Interviewer: A methionine on a helix of cytochrome c4, from Betaproteobacteria, offers a flexible, oily side chain to the strands of a 77-residue minibinder.

The target sequence is: MIRTTAVALLLAASLPAFAAEQAPVQLDLAKAKEIAEGLCVACHGADGNSPTSANPILAGQIPQYLYKQLSNFKSVDGKPPVRDNAIMGGMVAALSDEDMRSLAVYFSQQKMTPSVATNEKLLAEGQALWRKGDFDKGIPACAGCHGPAGAGLPVQYPRLAGQYAEYTVSQLKTFRSHERANDAEKMMRVIAGKLSDPQINAVAEYVAGLR

The starting binder is: DYEEEEIENVTVENLEEIIEELKEFAKENKLKMFFGLPKYGIISFYSDDEDDDYTVSFVVPNLIEGEPTTGYIYIIR

Predicted starting complex, target first:
């Protein structure tokens, strides 16, 4: 004598799915602003416009990229973080997942004050790498993934346009050495592994002035 | 300085077909592949025509299993 309620349950089964799909992700941009002004400000500026070339500009960056980096700096279960940096690891240690998501959106909505290119001698080589890559070495055009204006492509490919040349040089070198290894499928490690130091310096200078 | 085309409704499931169509387009236009991670929606071609030097890049920046997304084609001179 099984319950004869099976027919009524079939008609009601579709309603719970709609309710579950309506649950929002909670973001707190007011809290993110407070964290940015208190914790992040010394290195990245309150709005993500870093005052120094060693620390990246975060303003106007793709939010999914920012969240990935914040979470990748964080140690989980005492294990080395996916992206190892002692300073950023310390900064994100006390942040919740909601804090990191909220910070990512907060910084992504800030207006970038881009850096400038200062070494004109590098710009022609930098532009050639950016637009066309290096066919003989199998280096793809950087613009093919990061967009022709370097604005990035959500969700994987960050904005590079206007970023400090010093920061870009450092990141390409740490990809090449595998000190930075948080890139999916080794995309940037494979590319950076093919770049010479002059090529790294040239493309980093070019993107610093790219708008 | 560049041309952009969008390909809508790219999925993990239809990506191989799209990549094969791009390879046929490349053959018809005498383009050579010089970089690719085709399972991850990345393939690049170049023209070695001395009078029309350009690259064609296809990228799917948000490829998620079970979700349709946008792919991008850039023609860059």
């Amino acid at each position: 004598m099984i319950r004869t309620t099976a027919v009524a349950l079939l008609l009601a089964a579709s309603l719970p799915a709609f309710a579950a799909e309506q649950a929002p992700v909670q973001l707190d941009l007011a809290k993110a602003k407070e964290i940015a002004e208190g914790l992040c400000v010394a290195c990245h500026g309150a709005d993500g416009n870093s005052p120094t070339s060693a620390n990246p500009i975060l303003a106007g960056q793709i939010p999914q990229y920012l969240y990935k980096q914040l979470s990748n700096f964080k140690s989980v279960d005492g294990k080395p973080p996916v992206r190892d940096n002692a300073i950023m690891g310390g900064m994100v240690a006390a942040l919740s997942d909601e804090d990191m998501r909220s910070l990512a959106v907060y910084f992504s909505q800030q207006k970038m004050t881009p850096s400038v290119a200062t070494n004109e001698k590098l710009l022609a080589e930098g532009q050639a790498l950016w637009r066309k890559g290096d066919f003989d070495k199998g280096i793809p055009a950087c613009a093919g993934c990061h967009g022709p204006a370097g604005a990035g492509l959500p969700v994987q490919y960050p904005r590079l346009a206007g970023q400090y040349a010093e920061y870009t040089v450092s990141q390409l070198k740490t990809f090449r050495s595998h000190e930075r290894a948080n890139d999916a499928e080794k995309m940037m490690r494979v590319i950076a592994g093919k770049l010479s130091d002059p090529q790294i310096n040239a493309v980093a200078e070019y993107v610093a002035g790219l708008r | 300085d560049y041309e952009e085309e969008e390909i809508e409704n790219v999925t993990v499931e239809n990506l191989e077909e799209i990549i094969e169509e791009l390879k046929e387009f490349a053959k018809e236009n005498k383009l050579k592949m010089f970089f690719g991670l085709p399972k991850y929606g990345i393939i690049s071609f170049y023209s070695d025509d001395e009078d029309d030097d350009y690259t064609v890049s296809f990228v799917v920046p948000n490829l998620i299993e079970g979700e349709p997304t946008t792919g991008y084609i850039y023609i860059i001179r």

What evidence do we have about binding?

Designer: Every structure and outcome here is a prediction, with no experimental measurement behind it. Each design makes changes to the binder and is compared with the parent, meaning the best design so far. Residues numbered above 77 always belong to the target.

Interviewer: Binder loop residue D53 forms a salt bridge with target K132, and N62, in another loop, touches V155. What do D53E and N62L do to binding?

Designer: They greatly weaken predicted binding. The design has no reliable placement on the target, so contacts cannot explain the loss, and neither change can be singled out.

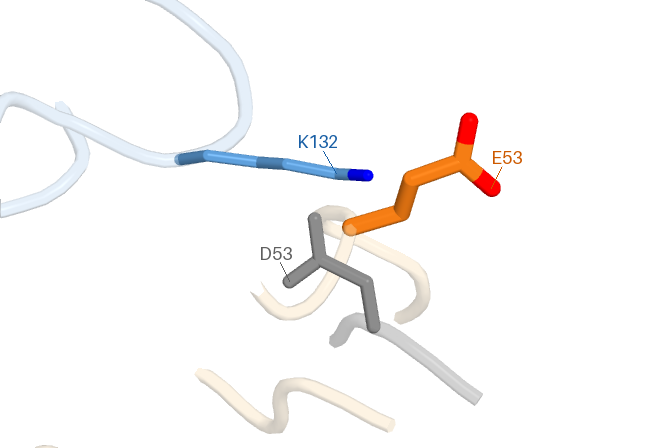
D53E laid onto the parent's pose near target K132, with the old side chain gray, the new one orange and the target blue. The close-ups each come from a single predicted structure, whose polar contacts are dashed; the description keeps to bonds found in a majority of the models.

Interviewer: Y2, on the first strand, rests against target P148, while S57, on the fourth, grazes G144. Is Y2M with S57Y a gain or a loss?

Designer: A large predicted loss, again without a trustworthy bound arrangement. Removing one ring could cost packing, and adding the other could crowd the interface, but both are guesses.

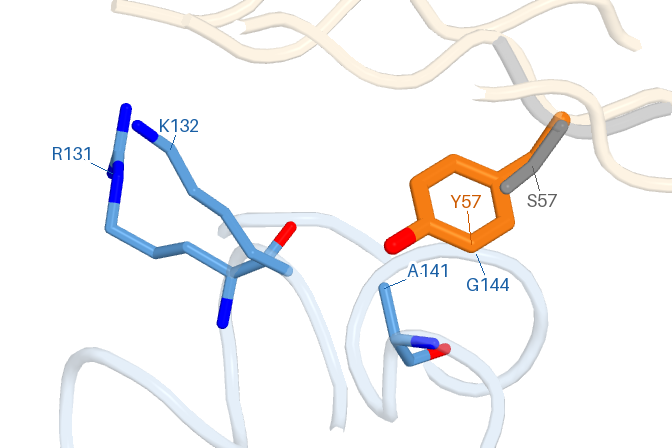
S57Y laid onto the parent's pose, with target R131, K132, A141 and G144.

Interviewer: L37, on the second strand, touches that target methionine, M187. With L37M, is binding increased, decreased or unchanged?

Designer: Increased, in the prediction, so this becomes the parent. M37 keeps M187 and also reaches E185, while the binder shifts and its T55 meets F135. An unbranched, flexible side chain probably follows this surface better than leucine does.

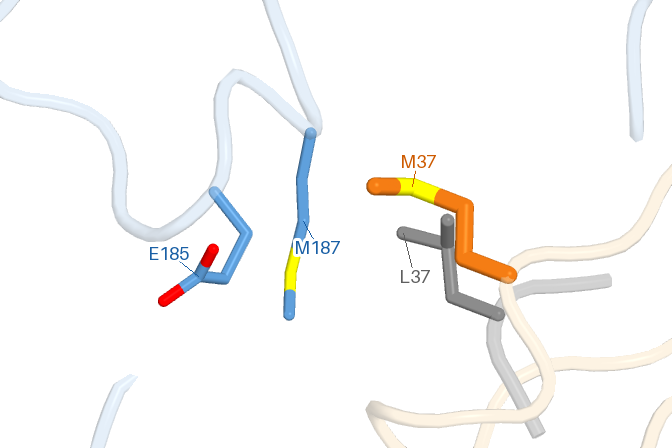
L37M beside target E185 and M187.

Interviewer: On the same strand, M33 has no lasting target contact, and F34 lies against F135, I139 and P140. Following M33E and F34Q, how does the design compare with the parent?

Designer: It is predicted to bind better, and both changes carry forward. Q34 stays against I139 and P140 and hydrogen bonds to the backbone of K132 and I139, while E33 only brushes F135. The binder shifts, with T55 trading F135 for a hydrogen bond to the R131 backbone. Satisfying exposed backbone groups plausibly helps, though the two changes are not separated.

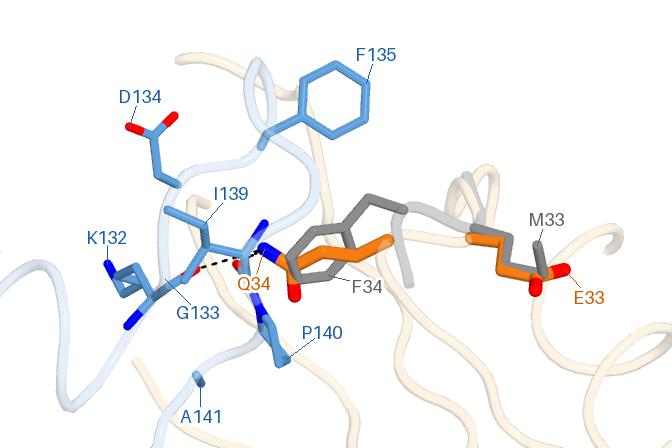
F34Q and M33E, with target residues including K132, F135, I139 and P140.

Interviewer: F35, also on the second strand, sits against target P140, V190 and I191, and the terminal R77 skims R131 and K132. True or false: F35N with R77E binds about as well as the parent?

Designer: False; it is predicted to bind far worse. N35 leaves that hydrophobic patch for G138, and neighboring Q34 loses its hold on I139 and P140. A backbone hydrogen bond between E77 and R131 appears. Losing the ring is a likely cause, though R77E may contribute.

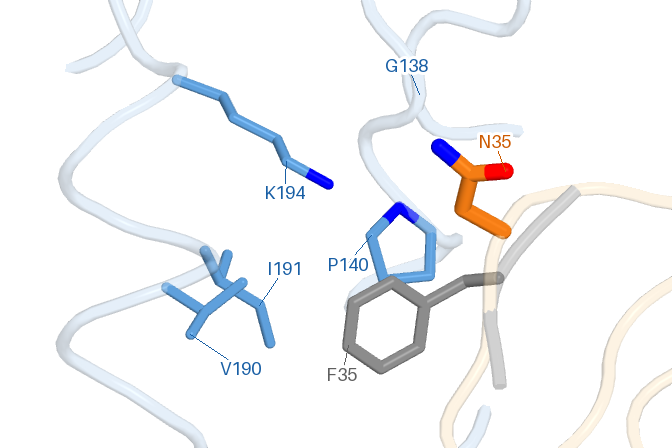
F35N among target G138, P140, V190, I191 and K194.

Interviewer: Back to Y2, which lies on target P148. What does Y2N alone do?

Designer: It sharply weakens computed binding. N2 finds no stable partner, and the binder shifts, bringing its E5 to P148 and E4 to R131, while D53 stops packing against K132. Aromatic rings stack well on proline, and a short amide is probably a poor substitute.

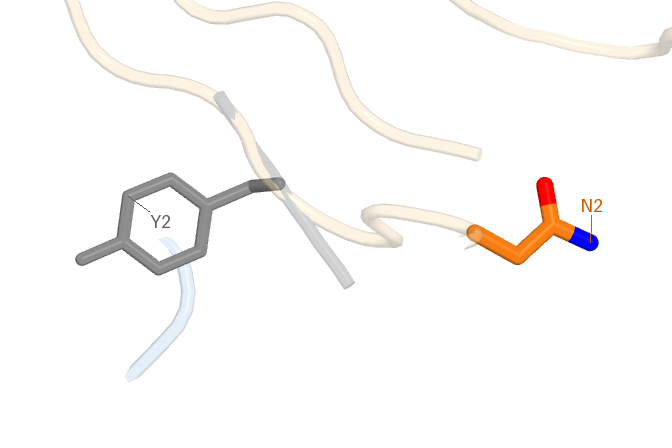
Y2N, with the parent laid onto the new pose and no target residue near enough to draw.

Interviewer: In this parent, S57 rests on target G144. Loop residue P61 contacts L153, P154 and Y157, with a backbone hydrogen bond to Q156. Is S57L with P61F a gain or a loss?

Designer: Seemingly a heavy loss, as modelled. No dependable pose emerges to explain it. Both changes add bulk where the proteins already meet, so crowding is possible.

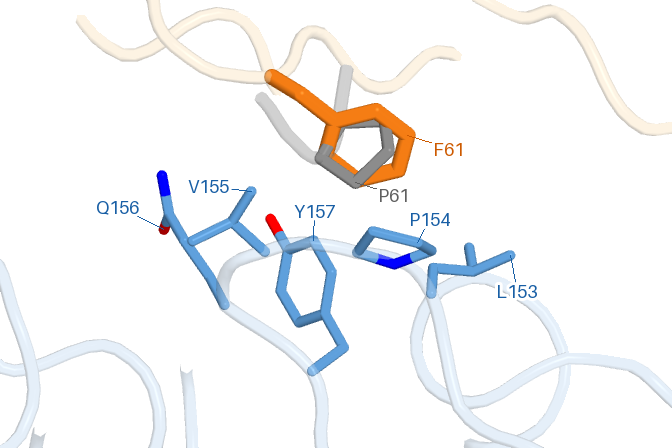
P61F with target L153, P154, V155, Q156 and Y157.

Interviewer: Y2Q replaces the tyrosine on target P148 with glutamine. Would you class binding as increased, decreased or unchanged?

Designer: Predicted binding is decreased, though less severely than with asparagine. Q2 still touches P148. Its extra methylene may preserve reach without supplying the broad face of a ring.

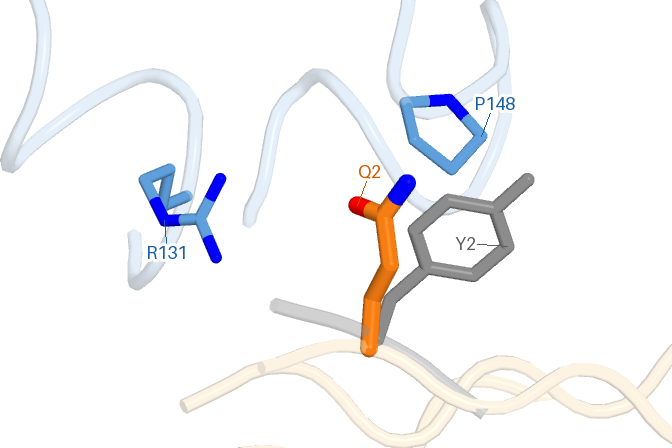
Y2Q near target R131 and P148, with the parent laid onto the new pose.

Interviewer: Loop residue Y40 touches target E185 and hydrogen bonds to it, while R77 lightly meets R131 and K132. Following Y40Q and R77N, how does binding compare?

Designer: It is predicted to be comparable, and the parent stays. Q40 lacks the hydrogen bond but lies against E185 and M187. N77 gains a backbone hydrogen bond with R131, and D53 loses one with K132. Either these bonds matter little or the gains and losses cancel.

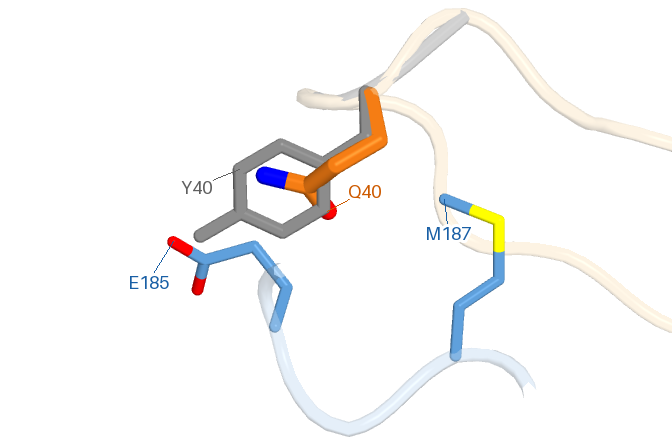
Y40Q beside target E185 and M187, with the parent laid onto the new pose.

Interviewer: The terminal D1 just grazes target R131, and M37 spans E185 and M187. Suppose I claim that D1Q with M37W binds about equally to the parent. True or false?

Designer: False; it is expected to bind worse. Q1 remains marginal. W37 keeps M187 and exchanges E185 for V190 and I191, while Q34 loses its packing against I139. The bulky indole may intrude on the patch F35 already covers, although its effect is not isolated.

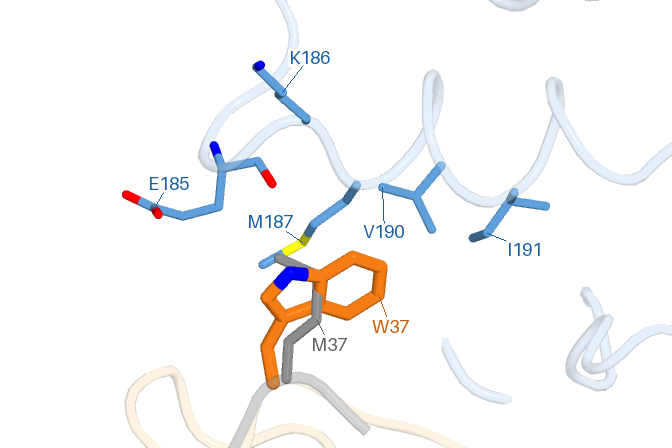
M37W with target E185, K186, M187, V190 and I191.

Interviewer: With Y2 on target P148 and N62 on V155, what does pairing Y2N with N62K do?

Designer: It greatly weakens modelled binding. N2 again loses contact, K62 stays on V155, and D53 loses packing and a backbone hydrogen bond with K132. Binder E5 reaches P148 and forms a salt bridge with R131, without rescuing the design. Y2N alone is similarly damaging, so this says little about lysine.

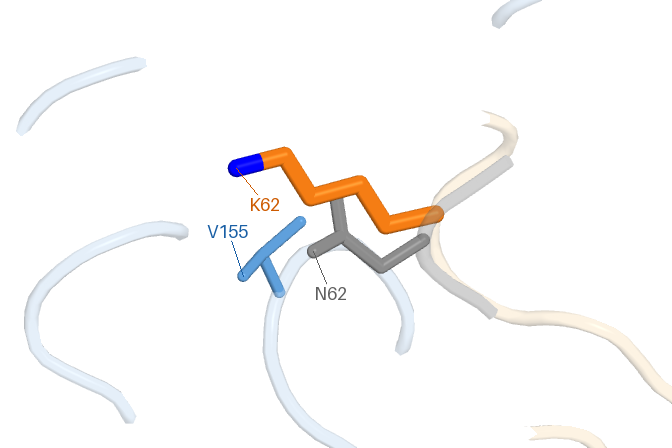
N62K beside target V155, with the parent laid onto the new pose.

Interviewer: Y46, on the third strand, leans on target F135. Is Y46D a gain or a loss?

Designer: Seemingly neither; the prediction is a wash, and the change is not kept. D46 still touches F135, though D53 loses its backbone hydrogen bond with K132. The pairing of these two rings apparently contributes little.

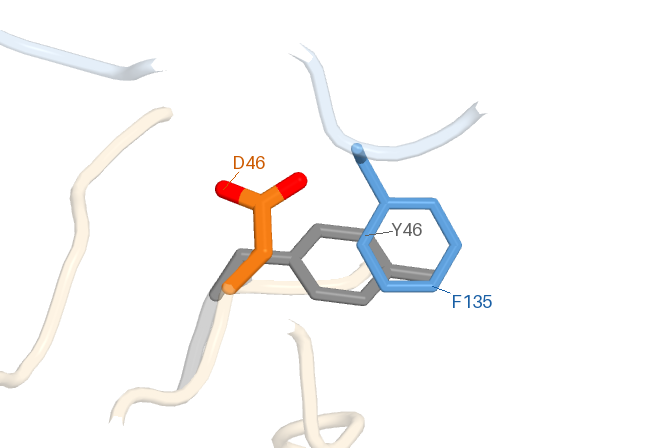
Y46D next to target F135.

Interviewer: Q34 bonds to the target backbone at K132 and I139 and touches I139 and P140, while Y46 meets F135. How would you classify binding with Q34Y and Y46K?

Designer: Essentially unchanged in the prediction, so the parent stands. Y34 bonds to the backbone of K132 and A141 and contacts D134, F135, I139 and P140. K46 keeps F135. The tyrosine hydroxyl may stand in for the glutamine amide, with no evident benefit from the wider contact.

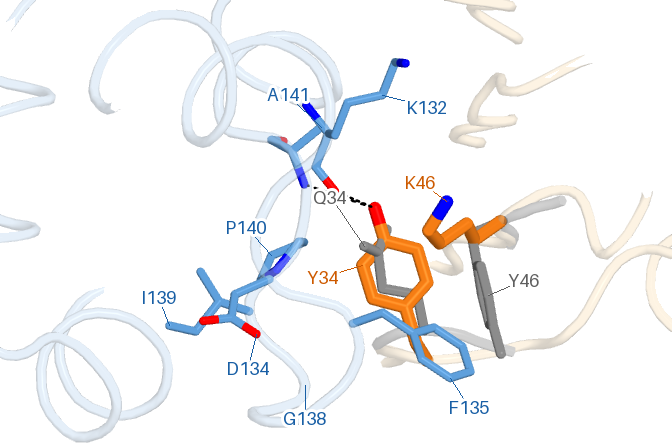
Q34Y and Y46K near target K132, F135, I139, P140 and A141, with the parent laid onto the new pose.

Interviewer: P61 nestles against target L153, P154 and Y157 and has its backbone bond with Q156. Following P61F alone, how does the design compare?

Designer: It is predicted to bind far worse. F61 retains L153 and P154 but loses Y157 and the Q156 bond. The binder shifts, and hydrogen bonds from Y40 to E185 and from D53 to K132 disappear. Proline's compact, rigid ring probably shapes the loop to fit here.

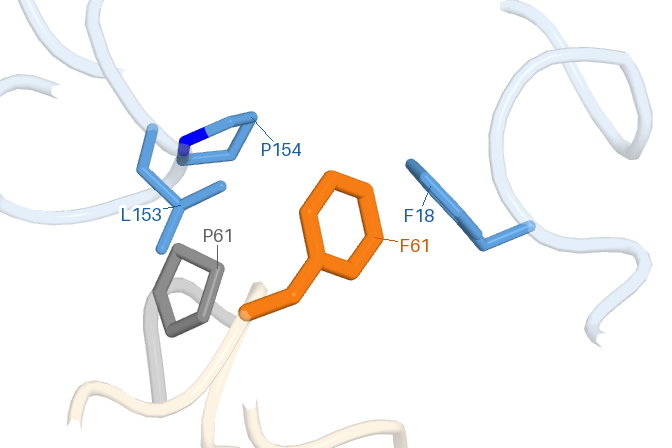
P61F with target F18, L153 and P154, and the parent laid onto the new pose.

Interviewer: Y74, on the fifth strand, covers target G144, P148 and L153. True or false: the Y74I design and the parent bind about equally?

Designer: True, as computed, and Y74 stays. I74 touches only P148, which suggests that a smaller hydrophobic side chain is enough at this position.

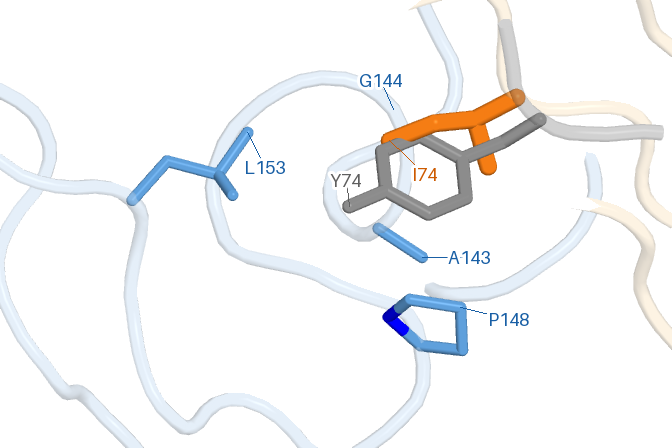
Y74I with target A143, G144, P148 and L153.

Interviewer: F35 covers target P140, V190 and I191, and P61 engages L153, P154, Q156 and Y157. What do F35L and P61V do together?

Designer: They severely weaken predicted binding. L35 reaches only P140. V61 keeps the packing but loses the backbone bond with Q156, which N62 picks up, and M37 slips off E185. Hydrophobicity alone seems insufficient, but the loss could come from shorter reach at 35, altered loop shape at 61, or both.

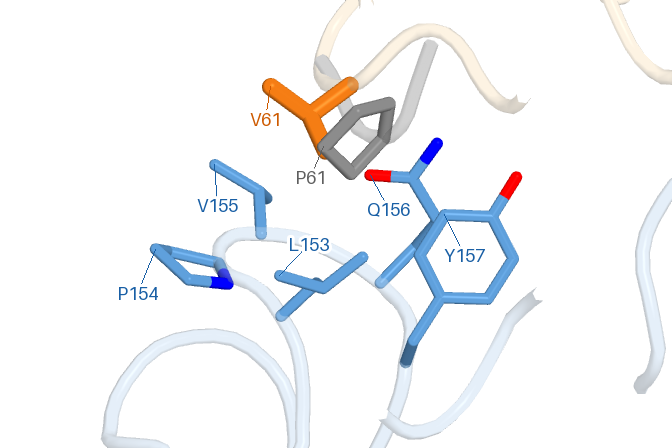
P61V against target L153, P154, V155, Q156 and Y157.

Interviewer: Q34 has its bonds to the target backbone at K132 and I139, and N62 touches V155. Is Q34H with N62M a gain or a loss?

Designer: A predicted loss. H34 rests on F135 without those bonds, while M62 stays on V155. Histidine may be unable to place a polar group where glutamine or tyrosine can, though a cost from N62M is not excluded.

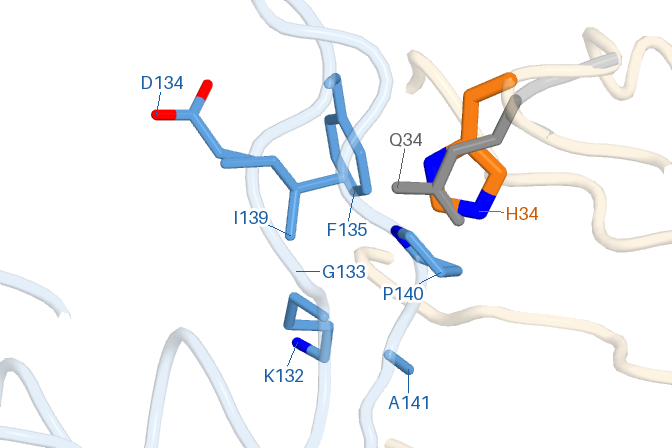
Q34H with target residues including K132, F135, I139 and P140.

Interviewer: Y2 lies on target P148, and Y46 on F135. With Y2W and Y46K, is binding increased, decreased or unchanged?

Designer: Increased, by prediction, and both changes are kept. W2 and K46 retain the same partners, while D53 loses its packing against K132. A broader ring on the proline would fit the poor showing of the amides at position 2. Lysine at 46 also appears in an earlier neutral design, but neither change is tested alone, so the gain belongs to the pair.

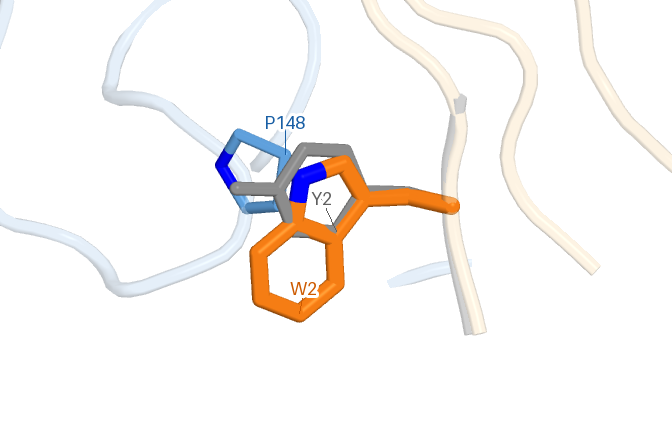
Y2W against target P148.

Interviewer: Which design is best overall?

Designer: The one carrying Y2W, M33E, F34Q, L37M and Y46K. It is predicted to bind far better than the start, and its interface is modelled with confidence.

Its sequence is: DWEEEEIENVTVENLEEIIEELKEFAKENKLKEQFGMPKYGIISFKSDDEDDDYTVSFVVPNLIEGEPTTGYIYIIR

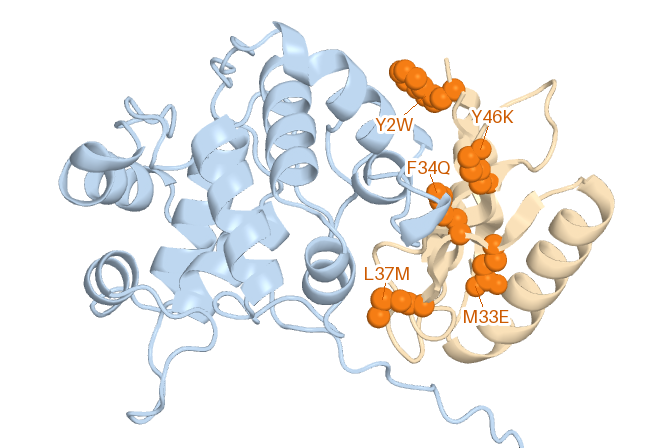
The whole final complex, with the target pale blue, the binder pale orange and side chains that differ from the start as orange spheres.

Interviewer: What does this target want from a binder?

Designer: The predictions favor well-fitted nonpolar contacts alongside hydrogen bonds to the target's backbone. The clearest evidence, from single changes, supports an aromatic ring at binder position 2 against P148, flexible methionine at 37 across E185 and M187, and proline at 61 against L153, P154 and Y157. Paired changes suggest keeping phenylalanine at 35 on P140, V190 and I191, a hydrogen-bonding side chain such as glutamine at 34 that reaches the backbone around K132 and I139, and, more tentatively, a small residue at 57 opposite G144.

Binder positions 46 and 74 look more tolerant, as do 40 and 77 when changed together. The predictions argue against amides at 2 and a bulky ring at 61 and, less certainly, against shrinking 35, putting histidine at 34 or putting tryptophan at 37.